Scientist: The target is an Rrf2 family protein from Actinomycetota.

Target sequence: MATPTNTRFAVAVHVLTYLASCAAAGRTTPVSSDELAASTAVNPVHVRKVLGPLRTAGLVRSRPGAHGGWELAADPGVVNLAQVWQLLQGDDPVLGIHGPNPACPVGASIQGVLTDLDRRVAKAVLAELEGITLNDVLDDSGFDPADVAGLLP

Starting minibinder: PLYIEEGTEEYADVWVMRNDLASLVKRLEKARAEGDEELEEEVMEEFEEYMEDEEERELFEKTVEYFSQDPEYRELAEKFKRLYAIYEARRQ

A model of the two together, with the target as the first chain:
């Protein structure tokens, strides 16, 4: 892996795209964690950990009941990938910064340098992602709504 | 008795957790009935992920308490308790 990126971001984009595709196909029933796990090849507990931040931000909604599950709660033409990245990355460093010894003069000095470098890389990532909406992801995937309709019940 | 207001995110949370746990229990029961040790290990590793996260563990406890009070789901909630007992035994 050349650049340390939170793998939760890719799973989040996948989940959002799946939910958006279901909505575009006219599906009215919530999507279970098991169905999302099958699509992402990530177990349901990991999918749920990705869904939490997305729900808190209002991008997805959970529905109660034995037949409950998840659905898209935001406009896929408005949601951009920088928004998603910030939710899943938070304040976590992109560069995987070690914990230098602060009692060492070099350790204390390099921590500030590495933190600044990480901030600059994170800014570049956000700038790139701000221009990409969830609809752009759908369009780039070559998705045919008729093909997704065959995945409904 | 634990009260959770319908229409809140907390209410949706316990239902999502209940559905996820029901799936885990069903898979565990299948694994044990068939002697499928690999599936059993997979199920228990997934449950361990819930228990290692403080917020998920707290939601698990709330979910078990909430559904233990409901006659319709009391038997299922007992299965969640047994799942937890298996997890605890594996840690010793």
């Amino acid at each position: 892996m050349a650049t340390p990126t939170n793998t939760r971001f890719a799973v989040a984009v996948h989940v959002l795209t799946y939910l958006a595709s279901c909505a575009a196909a006219g599906r009215t029933t919530p999507v279970s964690s098991d169905e999302l796990a099958a699509s992402t090849a990530v177990n349901p507990v990991h999918v749920r950990k990705v869904l939490g931040p997305l729900r808190t931000a209002g991008l997805v909604r959970s529905r109660p009941g034995a037949h409950g599950g998840w659905e898209l709660a935001a406009d896929p033409g408005v949601v951009n990938l920088a928004q998603v990245w910030q939710l899943l990355q938070g304040d976590d460093p992109v560069l995987g910064i070690h914990g230098p010894n602060p009692a060492c003069p070099v350790g204390a000095s390099i921590q500030g340098v590495l933190t600044d470098l990480d901030r600059r890389v994170a800014k570049a990532v956000l700038a790139e992602l701000e221009g990409i909406t969830l609809n752009d992801v759908l369009d780039d995937s070559g998705f045919d709504p008729a093909d997704v309709a065959g995945l409904l019940p | 008795p634990l009260y959770i207001e319908e229409g809140t995110e907390e209410y949706a949370d316990v239902w999502v957790m209940r559905n996820d746990l029901a799936s885990l229990v069903k898979r565990l029961e299948k694994a044990r009935a068939e002697g499928d040790e690999e599936l059993e290990e997979e199920v228990m590793e997934e449950f361990e992920e819930y228990m290692e996260d403080e917020e998920e563990r707290e939601l698990f406890e709330k979910t078990v308490e909430y559904f233990s009070q409901d006659p319709e789901y009391r038997e299922l909630a007992e299965k969640f308790k047994r799942l937890y007992a298996i997890y605890e035994a594996r840690r010793q």

The structures and binding changes discussed here are a model's predictions, not observations.

The first round is E56A. Binder E56, in helix 3, forms a salt bridge with target R48. Which way does affinity shift?

Colleague: Neither way; predicted affinity is about the same, so the baseline stays. A56 makes no steady contact, and binder V16 also leaves R48. Binder D20 still pairs with that arginine, which may make the second bridge dispensable.

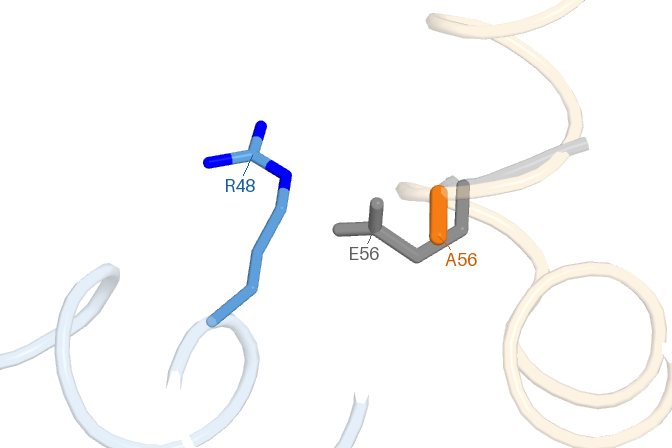
E56A near target R48, with the old side chain gray, the new one orange and target residues blue. In every panel, a dashed line is a polar contact in that particular model; the description keeps to bonds found in a majority of the models.

Scientist: Binder E49, in helix 2, rests against target V45 and hydrogen-bonds to target H46. How does E49F look for binding?

Colleague: Promising: predicted binding improves, and this becomes the baseline. F49 lies against target N43 and V45, while binder E46 and D53 pick up target P44 and V45, respectively. A nonpolar side chain probably suits this patch better than a charge, even without the hydrogen bond.

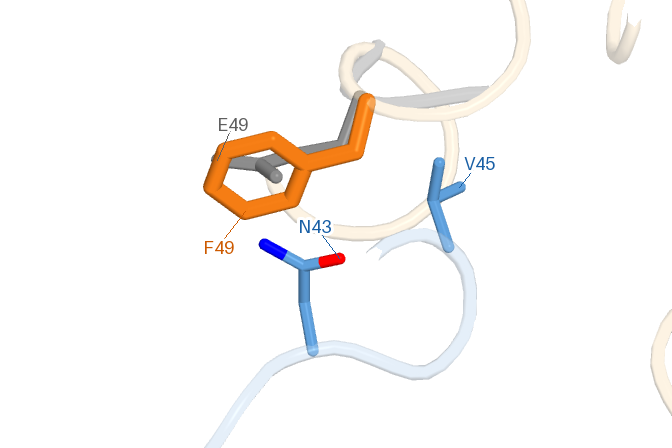
E49F beside target N43 and V45, with the old binder laid onto the new pose.

Scientist: Binder A12, in helix 1, only grazes target S62 and P64. Would I regret ordering A12V?

Colleague: Probably; binding is expected to weaken. V12 sits more firmly against both residues, but a branched, nonpolar side chain may fit awkwardly beside the serine hydroxyl.

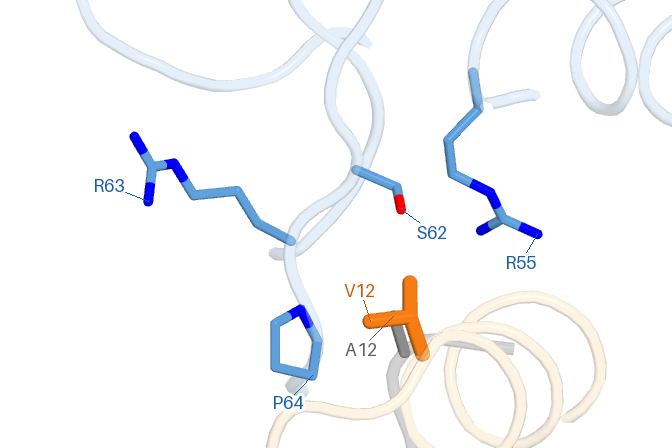
A12V among target R55, S62, R63 and P64.

Scientist: Binder D53, in a loop, touches target V45 and forms a salt bridge with target K49. Give me a call on D53M: keep, cut or indifferent?

Colleague: Cut; modelled binding worsens. M53 finds no lasting partner, and binder F49 loses target N43. The likely cost is giving up the charge pair with the lysine.

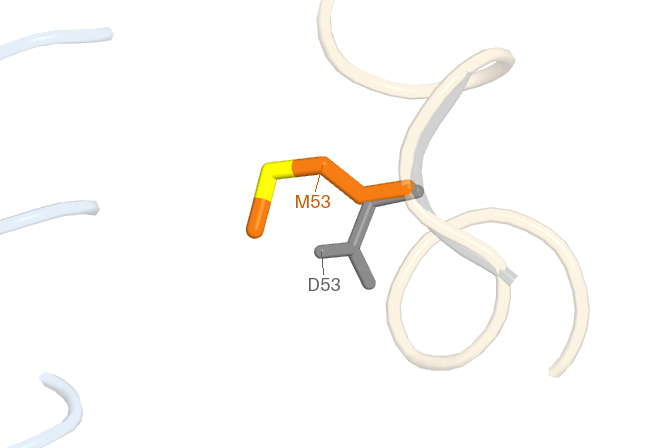
D53M, with the old binder laid onto the new pose and no target residue near enough to draw.

Scientist: Binder N19, in helix 1, hydrogen-bonds to the backbone of target G65 and touches A66. Where does N19R send affinity?

Colleague: It likely stays level, so N19 remains. R19 hydrogen-bonds to the target backbone at P30, H67 and G68, but also approaches the positive charge of target R27. Repulsion and the lost G65 bond may offset those gains.

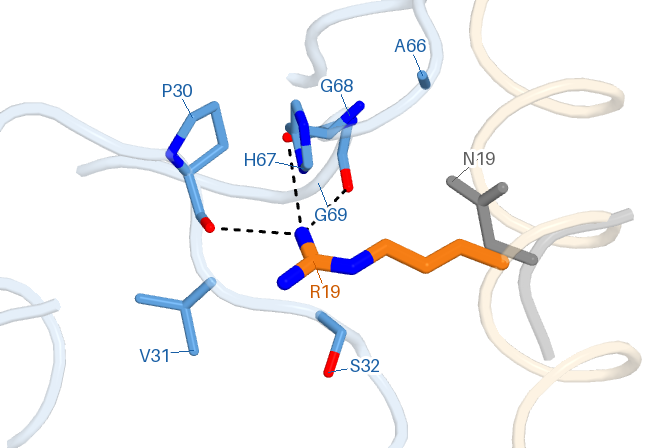
N19R with target P30, S32, H67, G68 and their neighbors.

Scientist: How about N19S, replacing that same asparagine at target G65 and A66?

Colleague: Poor; predicted binding deteriorates. S19 merely brushes those residues. Serine seems too short to bond to the target backbone, which asparagine and arginine both reach.

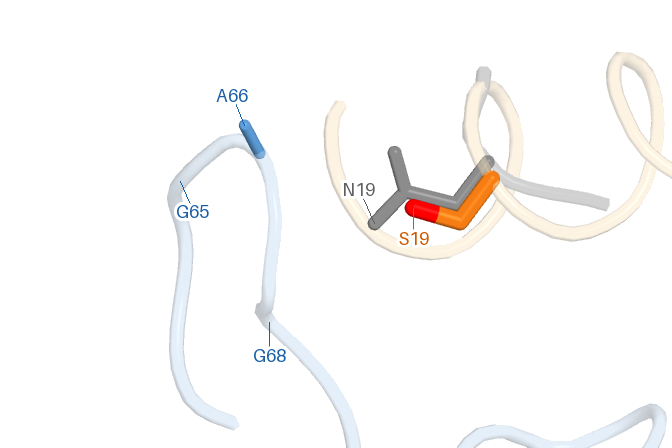
N19S near target G65, A66 and G68.

Scientist: Back to binder A12 and its light touch on target S62 and P64. Is A12S an order I'd regret?

Colleague: Not really; computed binding is about unchanged, and we stay with the baseline. S12 skims target R55, S62, R63 and P64 without a hydrogen bond, apparently behaving much like alanine. Binder D20 loses its bridge to target R48, with no evident net penalty.

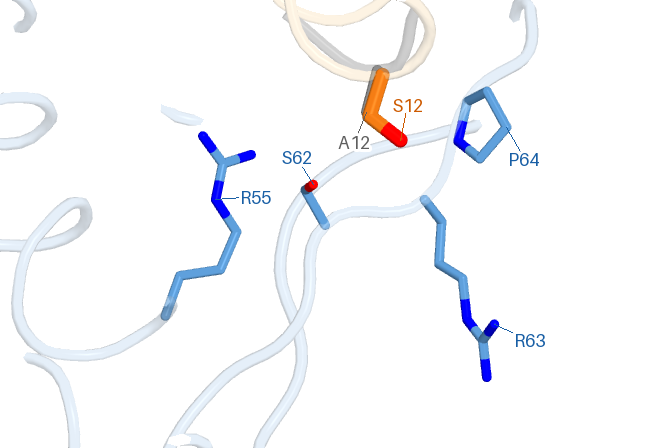
A12S alongside target R55, S62, R63 and P64.

Scientist: Binder R18, in helix 1, makes only glancing contact with target A66. What's your call on R18K?

Colleague: Indifferent; predicted binding is flat, so R18 stays. Lysine keeps both the charge and the faint contact, which probably leaves the target little to distinguish.

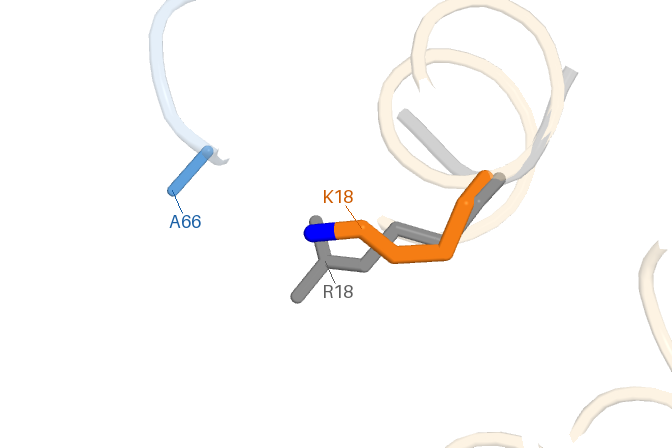
R18K near target A66.

Scientist: Next is D53Y, replacing the binder aspartate that touches target V45 and pairs with K49. Up or down?

Colleague: Down; affinity likely drops. Y53 leans against the target lysine but cannot form a salt bridge. As with methionine, the missing negative charge is the plausible cause.

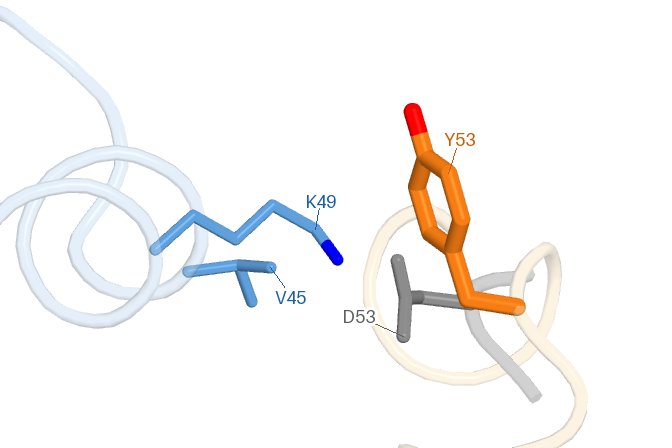
D53Y with target V45 and K49.

Scientist: Binder M17, in helix 1, just brushes target R48. How does M17W look?

Colleague: Very poor; modelled binding falls sharply. W17 and binder Y50 both settle against R48, while binder E9 loses a contact with target R55 and F49 loses target N43. The bulky ring may disturb how the helices sit, though the contacts alone don't explain so large a drop.

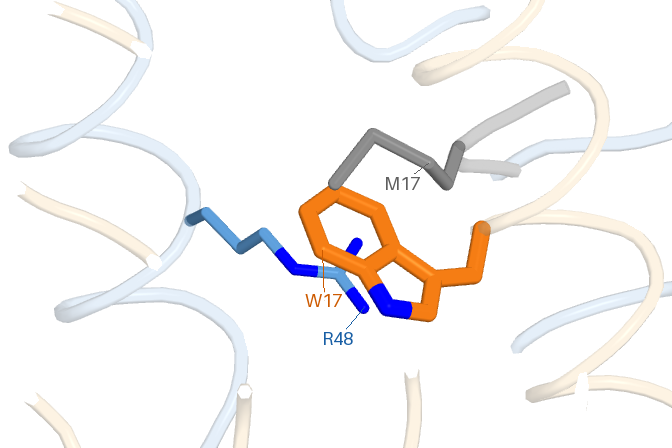
M17W beside target R48.

Scientist: Would I regret A12K, in place of the alanine that skims target S62 and P64?

Colleague: Not especially; expected binding is much the same, and the baseline holds. K12 lies along target R55, while binder W15 and N19 lose target A66 and binder R18 gains it. The flexible lysine may avoid crowding without adding a useful bond.

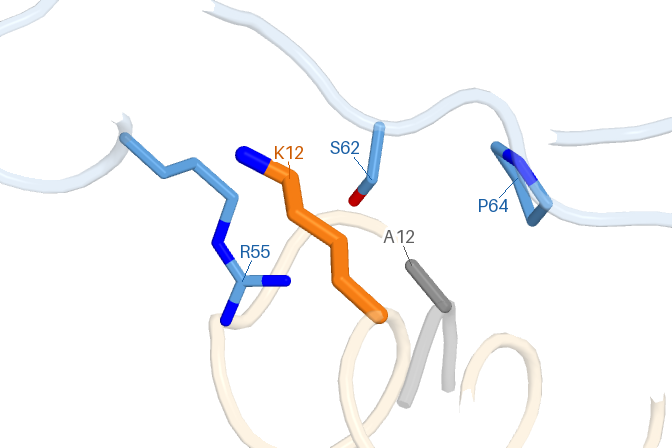
A12K with target R55, S62 and P64.

Scientist: And A12D, at that same lightly touching position by target S62 and P64? Keep, cut or indifferent?

Colleague: Keep; predicted binding improves, and the baseline now carries E49F+A12D. D12 nestles against both residues and hydrogen-bonds to S62. Valine, serine and lysine all lack that bond, so it is the likely advantage. The positive charge of nearby target R55 may also suit an acid.

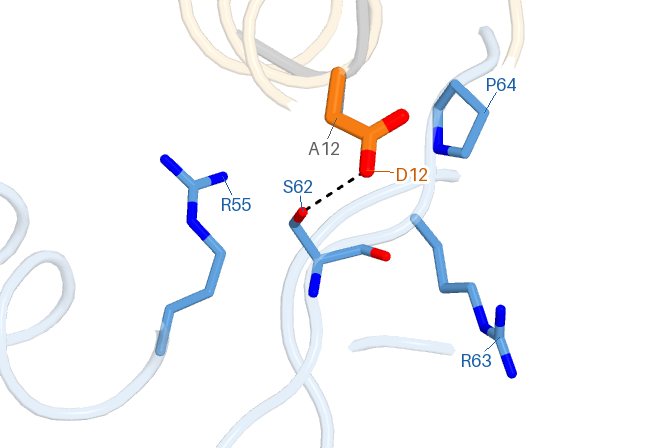
A12D among target R55, S62, R63 and P64.

Scientist: Binder L83, in helix 4, has no stable contact with the target. Which way does L83M move affinity?

Colleague: Neither, by prediction, so L83 stays. M83 makes no steady contact either, and a similar nonpolar side chain away from the interface presumably changes little.

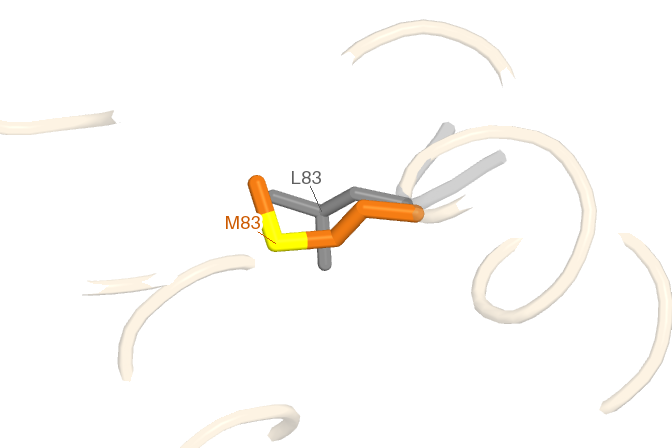
L83M, with no target residue near enough to draw.

Scientist: In the current baseline, binder F49 rests on target N43. How does F49L look?

Colleague: Unremarkable, with computed binding about unchanged, so we retain F49. Leucine covers N43 too, suggesting that the position needs nonpolar bulk but not necessarily an aromatic ring.

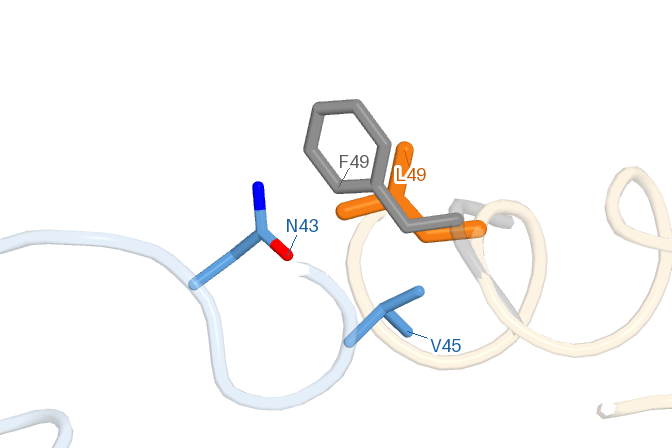
F49L beside target N43 and V45.

Scientist: With D12 in place, binder D53 still pairs with target K49 but no longer touches V45. Would I regret D53M on this baseline?

Colleague: Probably; predicted binding gets worse. This time M53 does reach target V45, but that nonpolar contact apparently can't make up for the salt bridge. D53 stays.

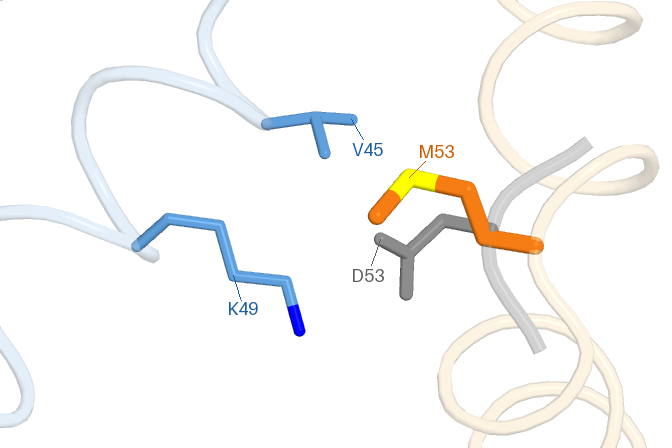
D53M with target V45 and K49.

Scientist: Which design comes out best overall?

Colleague: The one with E49F+A12D, which has a confidently modelled interface and is predicted to bind far better than the start.

Its sequence is: PLYIEEGTEEYDDVWVMRNDLASLVKRLEKARAEGDEELEEEVMEEFEFYMEDEEERELFEKTVEYFSQDPEYRELAEKFKRLYAIYEARRQ

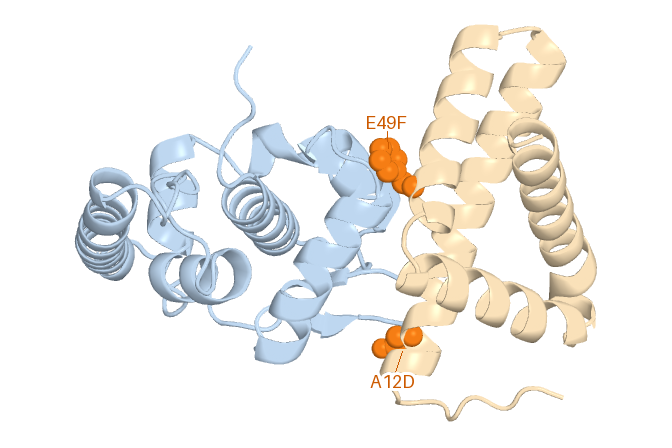
The whole final complex, with the target pale blue, the binder pale orange and the side chains that differ from the start as orange spheres.

Scientist: So what does this target want from a binder?

Colleague: The predictions favor acidic side chains facing its basic ones. Binder E9 and D13 pair with target R55, D20 and E56 with R48, and D53 and E55 with K49. Of the two replaced, D53 appears to matter, whereas E56 seems expendable.

Along helix 1, they favor aspartate at 12 to hydrogen-bond with target S62, and a side chain at 19 long enough to bond to the target backbone, such as asparagine or arginine. Binder Y11 and W15 cover the target loop around P64, V16 meets target W70, and D20 and S23 hydrogen-bond to target S33 and D34, though no round tests those positions. In helix 2, phenylalanine or leucine suits position 49 by target N43, with binder Y50 against target V45.

They argue against valine at 12, serine at 19, trading the charge at 53 for methionine or tyrosine, and above all tryptophan at 17. In these models, added contact alone is no guarantee of tighter binding; the side chain's chemistry has to suit what it faces.